Substitutions in a minibinder against a putative ribonuclease T(2)

Our target is a putative ribonuclease T(2) from Mesangiospermae.

Target sequence: MKLNSISFLFKLLILQYLSIQCLSDDFDFFYFVQQWPGAYCDTKQSCCYPKTGKPTADFGIHGLWPNYNDGSWPSNCDPDSTFDKSQISDLMKNMEKNWPSLSCPSSNGFRFWSHEWEKHGTCAESELDQHEYFETALKLKEKANLLQSLTNAGIEPNDEFYSIENISEAIKEGTGFTPGIECNRDSARNSQLYQVYMCVDTSGSNFIECPLLPRSRCGEQIQFPKF

Starting minibinder, 91 residues: SYRAGLRRALQLIDELWDLHDQWAEANGIDADDGSAYSEDVIEAFFRDAKDDPAARAKMEELLALHNKYGFDFHLPDDQLMIRVIARVLAS

In silico complex, binder last:
């Protein structure tokens, strides 16, 4: 038996081990997060509309975030994988509508989408390539039509206060799953409906019950602000 | 490790919010009221808490973990807590 043959077999075993490690996804679920633009824009910081103009009065996508069942999460998993707008050119109109940036100064959303891919999307890239990642989030928003779920229950973005229990139940009725609710505060310190978390399996295709809900700080009654 | 540090930081954040909520109740600020989580109320809590050795130890450990790993927390209120802790301990 040749010495090179033994070394070659050992090197093949190492390469196979490394290949298995490279193919392994190391997260348990996604948070799929949608944001109410009225609650983003009525804080002391205010907001800026995209160059495409004022977004529709609807929830927008914030992100699709790999998470672990223990509450921790991965971040920035592939520093060499940067956002490439040519991979999402066919999605552009849908993303401008459904994934608007409200940060100042007004922009076209590419910095926001670059952040979401590079921080979060890279941590699921063995499951979803960049086009699949953004396309999947757009499909999830279609499936979880939060505004319709709320309005079907008589919960409207009219500056009125609604019980957080009724908001949660309305979304559960419309989507089949218990949401996480995140509040922020307007310039008058009113607690308001800001972001909604739904949990998604590692394929990106199916909503699931959340293994863990975010521990946001809301009152019992929260405002649903106009936009 | 990053993940173990993040898990510990999140535990400390939960414990500090529990202390904040107890403090708010004791000071006539309803912790179920969203206004209890404004920056000025949070800062008032941490300025009292820095003088309690057990609470201060949690504040110091959380800040040390954040300085080491540079966490970007999902919840803006958790980010706000860390900024307030840094300001209070520096003064």
């Amino acid at each position: 038996m040749k010495l090179n043959s033994i070394s070659f077999l050992f090197k093949l075993l190492i390469l196979q081990y490394l290949s298995i490690q490279c193919l392994s996804d190391d997260f348990d679920f996604f948070y799929f997060v949608q944001q109410w633009p009225g609650a983003y824009c009525d804080t002391k910081q205010s907001c800026c509309y995209p160059k495409t103009g004022k977004p529709t009065a609807d929830f927008g996508i914030h992100g699709l975030w790999p998470n672990y069942n223990d509450g921790s999460w991965p971040s920035n998993c592939d520093p060499d994988s940067t956002f490439d707008k040519s991979q999402i050119s066919d999605l552009m109109k849908n993303m401008e509508k459904n994934w608007p940036s409200l940060s100042c100064p007004s922009s076209n959303g590419f910095r926001f989408w670059s952040h979401e891919w590079e921080k979060h999307g890279t941590c699921a890239e063995s499951e979803l390539d960049q086009h699949e990642y953004f396309e999947t989030a757009l499909k999830l928003k279609e499936k979880a039509n939060l505004l319709q779920s709320l309005t079907n229950a008589g919960i409207e973005p009219n500056d009125e206060f609604y019980s957080i229990e009724n908001i949660s139940e309305a979304i559960k009725e419309g989507t089949g799953f218990t949401p996480g609710i995140e509040c922020n505060r307007d310039s008058a310190r009113n607690s308001q409906l800001y972001q909604v978390y739904m949990c998604v399996d590692t394929s990106g295709s199916n909503f699931i019950e959340c293994p863990l809900l975010p521990r946001s700080r809301c009152g019992e009654q929260i405002q649903f602000p106009k936009f | 490790s990053y993940r173990a540090g993040l898990r510990r930081a999140l535990q400390l954040i939960d414990e500090l919010w529990d202390l904040h909520d107890q403090w708010a109740e004791a000071n006539g600020i309803d912790a179920d009221d969203g206004s209890a989580y404004s920056e000025d109320v949070i800062e008032a809590f941490f300025r009292d808490a820095k003088d309690d050795p057990a609470a201060r130890a949690k504040m110091e450990e959380l800040l040390a973990l954040h300085n080491k790993y540079g966490f970007d927390f999902h919840l803006p209120d958790d980010q706000l807590m860390i900024r307030v802790i840094a300001r209070v301990l520096a003064s």

Every structure and binding outcome here comes from computation, not experiment.

1. We begin with D72E, made on the starting design, which is our template until something improves on it. The binder's loop residue D72 meets target K119 through a salt bridge, a backbone hydrogen bond and close packing. The predicted affinity with D72E roughly equals that of the template. Glutamate keeps the salt bridge and reaches target H115 but drops the backbone bond, perhaps an even trade. We keep D72.

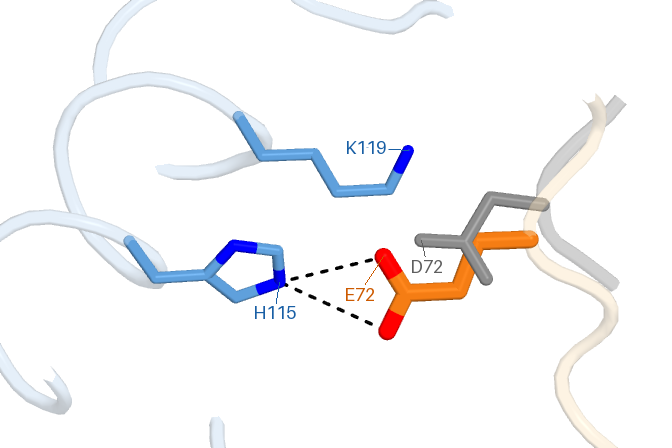
D72E beside target H115 and K119, with the old side chain in gray, the new one in orange and target residues in blue. In every panel, a dashed line is a polar contact in that particular model; some don't hold up in repeat predictions, and the text doesn't count them.

2. Next comes R7A/D77M. Binder R7, in helix 1, forms a salt bridge with target D70, while D77, in helix 4, forms one with target R185. This mutant is a weaker predicted hit than the template. Alanine only grazes target D70 and S72, and methionine lies against target R217. Binder G34 gains a backbone hydrogen bond to R185, apparently too little to replace the lost charge pairs.

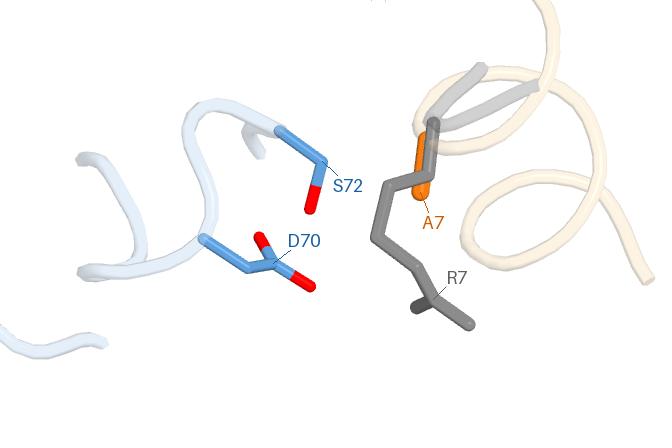
R7A, shown with target D70 and S72.

3. Now take D32N, in a binder loop where aspartate sits near the similarly negative target E220. With this substitution in place, the binder is expected to hold the target much as before. Asparagine rests against E220, and their backbones share a hydrogen bond. That looks favorable, so the original repulsion may cost little. The template stays.

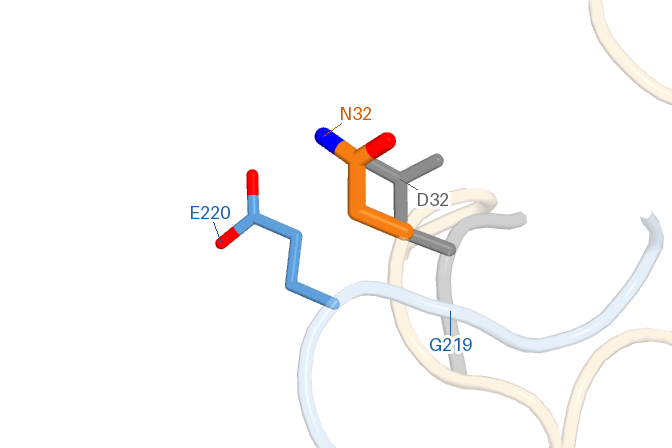
D32N alongside target G219 and E220.

4. Y2R changes the start of the binder's first helix, where tyrosine leans on target S75. The binder with Y2R approximately matches the template in predicted binding. Arginine makes only glancing contact with S75, which suggests that the ring's packing there contributes little.

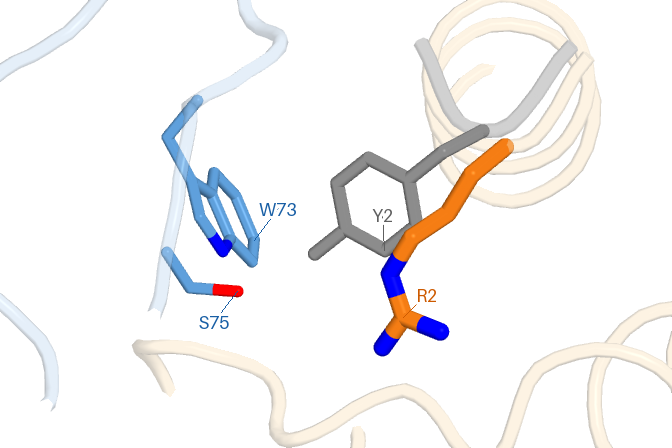
Y2R near target W73 and S75.

5. At the same position, Y2H puts a smaller ring in place of the tyrosine against target S75. Modelled binding holds about steady versus the template. Histidine also just brushes S75, so quite different side chains can loosen this contact without an evident penalty. We keep Y2.

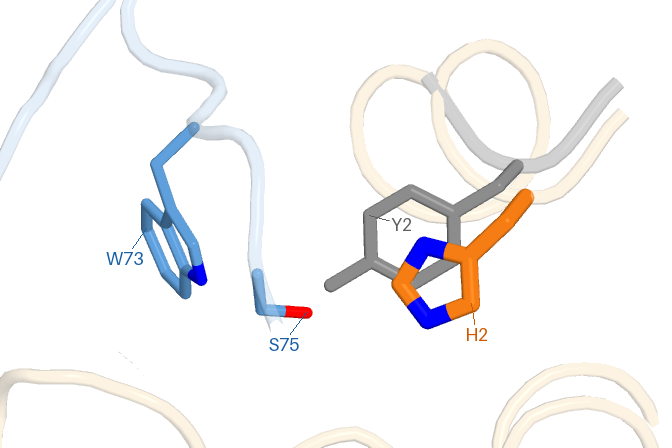
Y2H near target W73 and S75.

6. Y37F removes the hydroxyl from a binder loop tyrosine that lies against target R217. The result is predicted to be about as tight a binder as the template. Phenylalanine preserves the contact, so the ring seems sufficient and the hydroxyl dispensable. The template is unchanged.

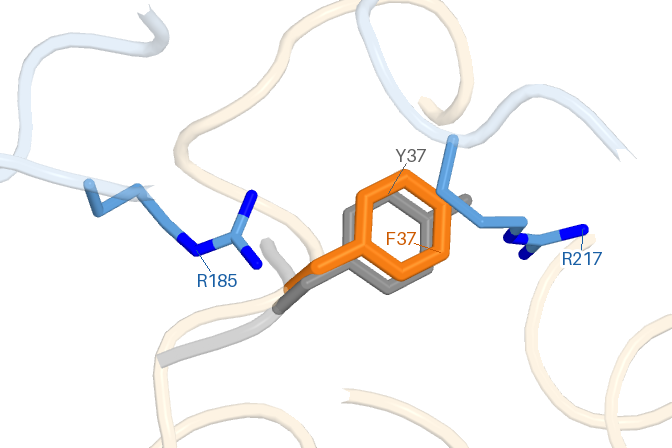
Y37F with target R185 and R217.

7. Consider L6D/D40E. Binder L6, in helix 1, nestles against target S72 and W73, and the binder's loop residue D40 pairs with target R189. The computed affinity of this mutant trails far behind the template's. It cannot be placed reliably on the target, so we have no new contacts to read. Putting a charge against tryptophan is a plausible cause, although we cannot separate it from D40E.

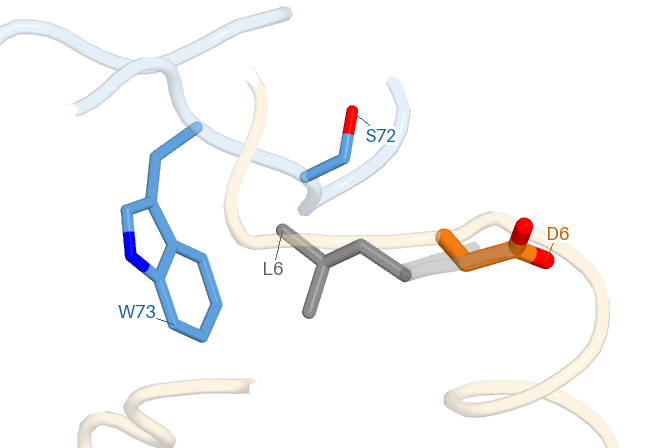
The L6D substitution and target S72 and W73.

8. R7E reverses the charge of the helix 1 arginine that lies against target D70 and forms a salt bridge with it. The prediction is a weaker hit than the template. Glutamate now sets one negative charge beside another, and a new contact between binder P76 and target Y194 does not compensate. Position 7 appears to need a positive partner for D70, which also fits the mutant containing R7A.

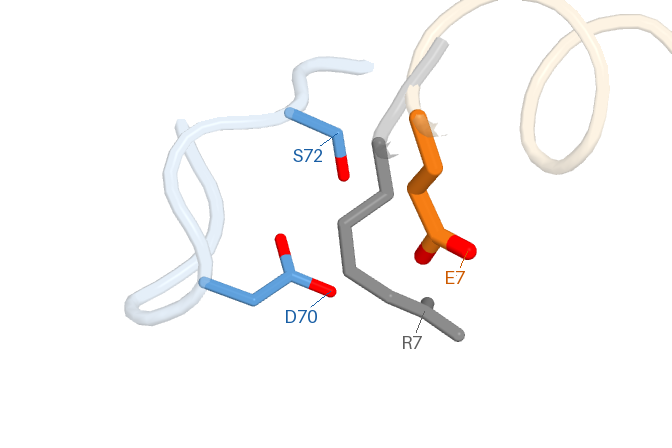
R7E next to target D70 and S72.

9. R3T/L10M changes helix 1 in two places. Binder R3 contacts target Y68, forms a salt bridge with D70 and hydrogen-bonds to S72, while binder L10 touches target W73. Once both are substituted, the binder is predicted to bind more loosely than the template. Methionine still meets W73 and threonine still meets Y68, but arginine's polar interactions disappear. Their loss is the likelier explanation, though neither substitution is tested alone.

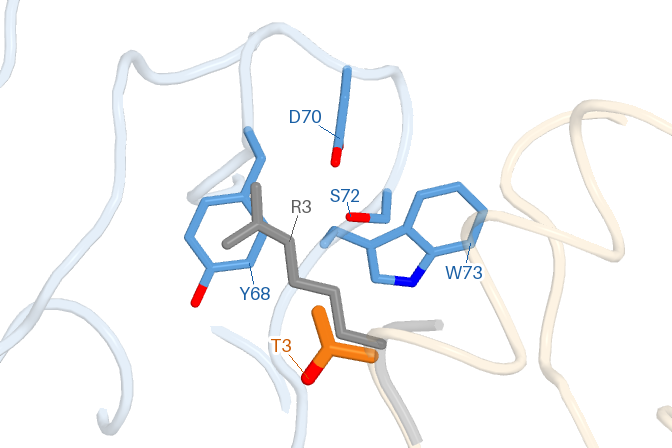
R3T among target Y68, D70, S72 and W73.

10. Now we have W17F/D72E. Binder W17, in helix 1, rests on target R217, and binder D72 has its salt bridge and backbone bond to target K119. This mutant is predicted to outbind the template. Phenylalanine keeps the R217 contact with a smaller ring, and glutamate hydrogen-bonds to target H115, this time retaining all the K119 interactions. Since D72E alone is neutral, the gain may come from W17F or from the combination. Both go into our new template.

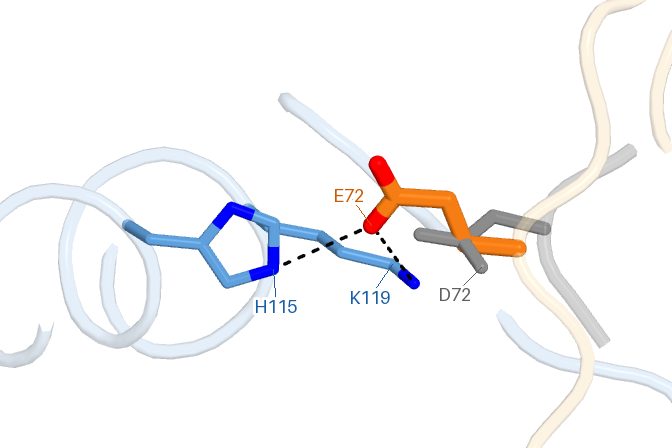
The D72E substitution of this pair, with target H115 and K119.

11. H74S alters a binder loop histidine that fits against target Y31, W65 and W73 and hydrogen-bonds to target N67. Computed binding deteriorates sharply versus the template. Of those partners, serine keeps only W65, while elsewhere binder G34 gains its backbone bond to target R185. Histidine probably suits this site because it both fills an aromatic pocket and supplies a polar atom, and serine seems too short for either job.

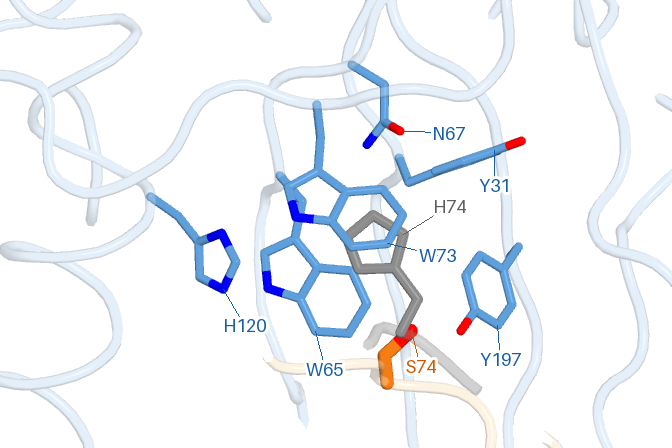
H74S surrounded by target Y31, W65, N67, W73, H120 and Y197.

12. Y2K/L6E returns us to helix 1, where binder Y2 touches target S75 and binder L6 touches target S72 and W73. The resulting protein is modelled as a far looser binder than the template. Yet lysine hydrogen-bonds to S75, glutamate contacts W73 and bonds to its backbone, and binder L10 reaches target G71. Position 2 has tolerated substitution, whereas both mutants with an acid at position 6 fare badly, so losing the hydrophobic leucine is the main suspect.

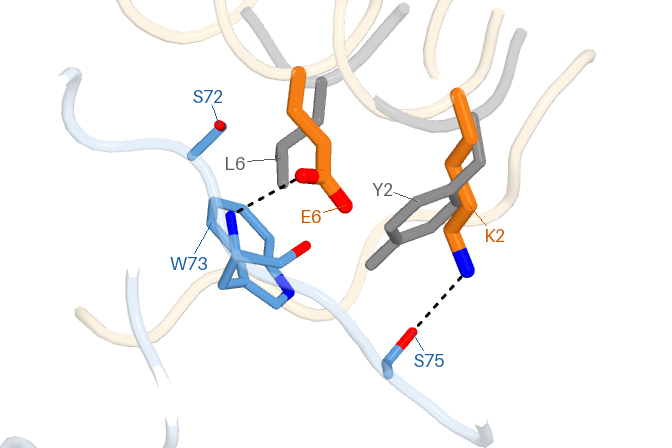
Y2K/L6E with target S72, W73 and S75.

13. F17Q replaces the helix 1 ring lying against target R217 with a polar amide. The affinity expected from F17Q is about equal to the template's. Glutamine touches R217 and target R215, hydrogen-bonding to the latter, while packing is lost between binder D14 and R215 and between binder P76 and target E182. These changes may cancel, and an aromatic ring seems optional here. We retain F17.

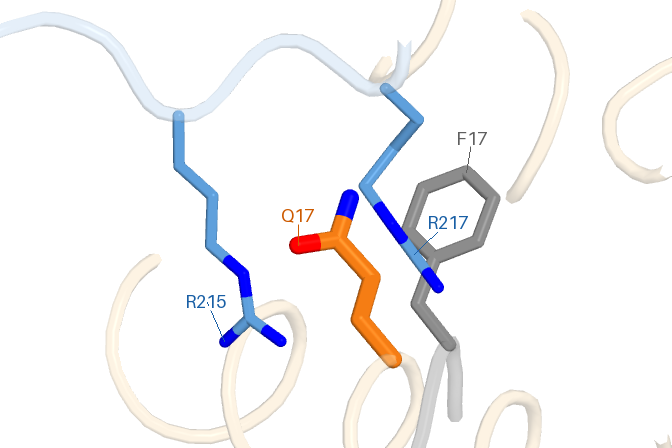
F17Q beside target R215 and R217.

14. S38D/E72D involves two binder loop residues: S38 touches target R189, and E72 engages target H115 and K119. This mutant comes out as a weaker predicted hit than the template. D38 forms salt bridges with target R185 and R189, binder G34 bonds to R185, and binder L75 meets target P214, but D72 no longer reaches H115. That loss may matter, or D38 may pay a price for shedding water. The added salt bridges do not ensure a gain.

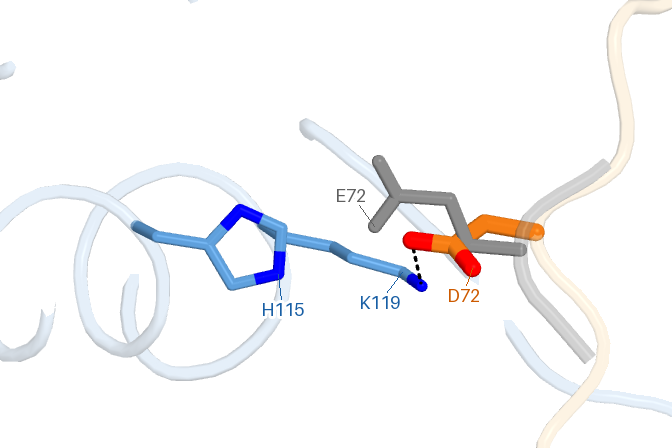
E72D with target H115 and K119.

15. With D77W, tryptophan replaces the helix 4 aspartate that pairs with target R185. Once it is in place, the binder is expected to hold the target far more loosely than the template does. The ring lies against R185 and target R217, and binder G34 gains its backbone bond, but the salt bridge goes and binder S38 leaves target R189. Together with the mutant containing D77M, this suggests that hydrophobic bulk is a poor replacement for the charge.

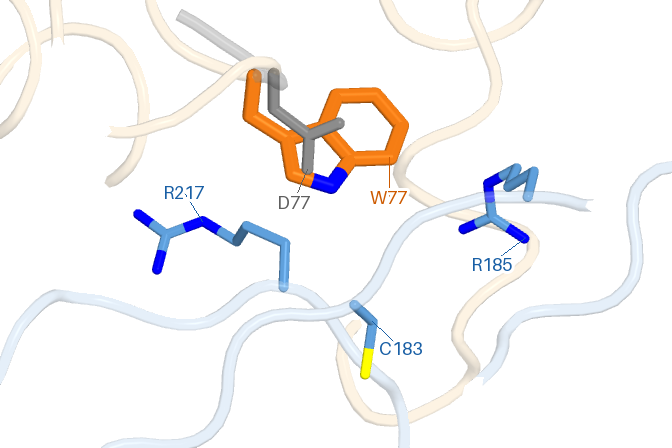
D77W near target C183, R185 and R217.

16. Next is Y37M/E72L, in the binder's loops. Y37 rests on target R217, and E72 makes polar bonds to target H115 and K119. In the prediction, this mutant greatly underperforms the template. Methionine still touches R217 and leucine touches K119, but the salt bridge and hydrogen bonds at position 72 vanish. That probably outweighs the relief of binder D32 no longer sitting near target E220, although losing the ring at position 37 may also contribute.

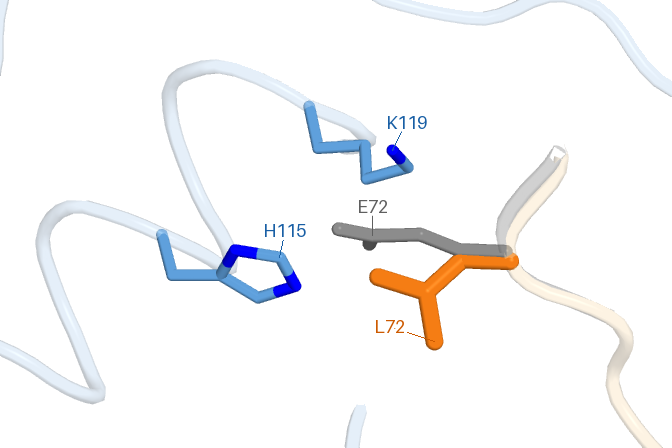
E72L beside target H115 and K119.

17. P76T changes a proline in the binder's helix 4 that touches target E182 and Y194. Predicted binding improves over the template. Threonine keeps the Y194 contact and makes a backbone hydrogen bond to E182. Binder H74 also gains a backbone bond to target Y197, while binder E72 loses its own to target K119. Proline has no amide hydrogen to donate, so supplying one plausibly explains the gain. We carry P76T forward.

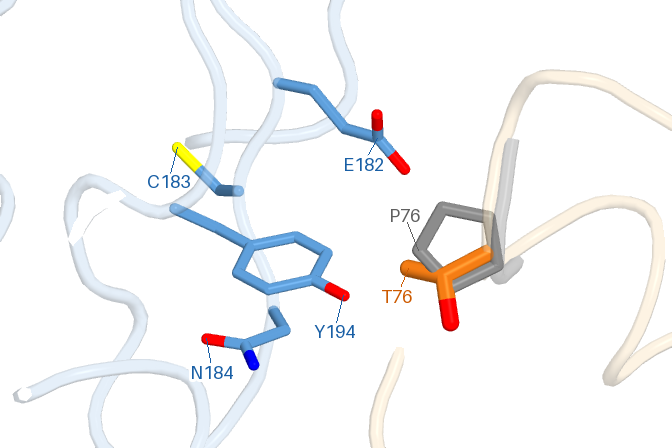
P76T with target E182, C183, N184 and Y194.

18. D40P puts proline in the binder loop where aspartate forms a salt bridge with target R189. What results is computed to be about as tight a binder as the template. Proline rests against R189 without any charge pairing. Either that salt bridge matters little, or packing and a stiffer loop make up for it. We keep D40.

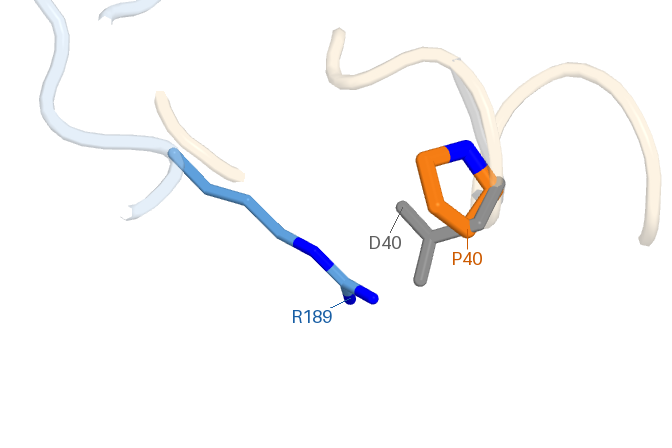
D40P next to target R189.

Our best design overall is therefore W17F/D72E/P76T. It is predicted to bind far better than the starting design, and its interface is modelled with confidence.

Final sequence: SYRAGLRRALQLIDELFDLHDQWAEANGIDADDGSAYSEDVIEAFFRDAKDDPAARAKMEELLALHNKYGFEFHLTDDQLMIRVIARVLAS

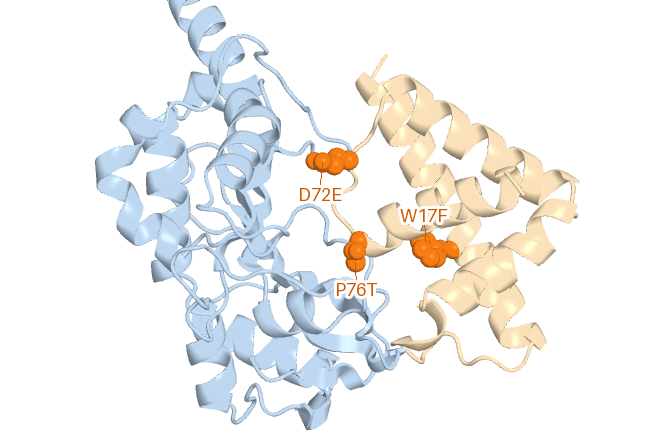
The final complex, with the target in pale blue, the binder in pale orange and the side chains of W17F/D72E/P76T as orange spheres.

So what does this target want from a binder? At its aromatic patch, the predictions favor histidine at binder position 74, fitted against target Y31, W65 and W73 and bonded to N67. Hydrophobic binder residues L6, L10 and F73 also lie against W73.

Around that patch, they favor complementary charges: binder R7, and probably R3, facing target D70, and binder D77 facing target R185. Position 72 seems to want an acid for target K119, with glutamate also reaching H115. Its gain appears only alongside phenylalanine at position 17, where glutamine then does about as well. At position 76, threonine is preferred to proline, probably because its backbone can bond to target E182.

Binder positions 2, 32, 37 and 40 tolerate the single substitutions tried. The predictions argue against shrinking H74 to serine, reversing the charge of R7 or trading D77 for hydrophobic bulk. Less directly, from paired substitutions, they also discourage an acid at position 6 and leucine at position 72.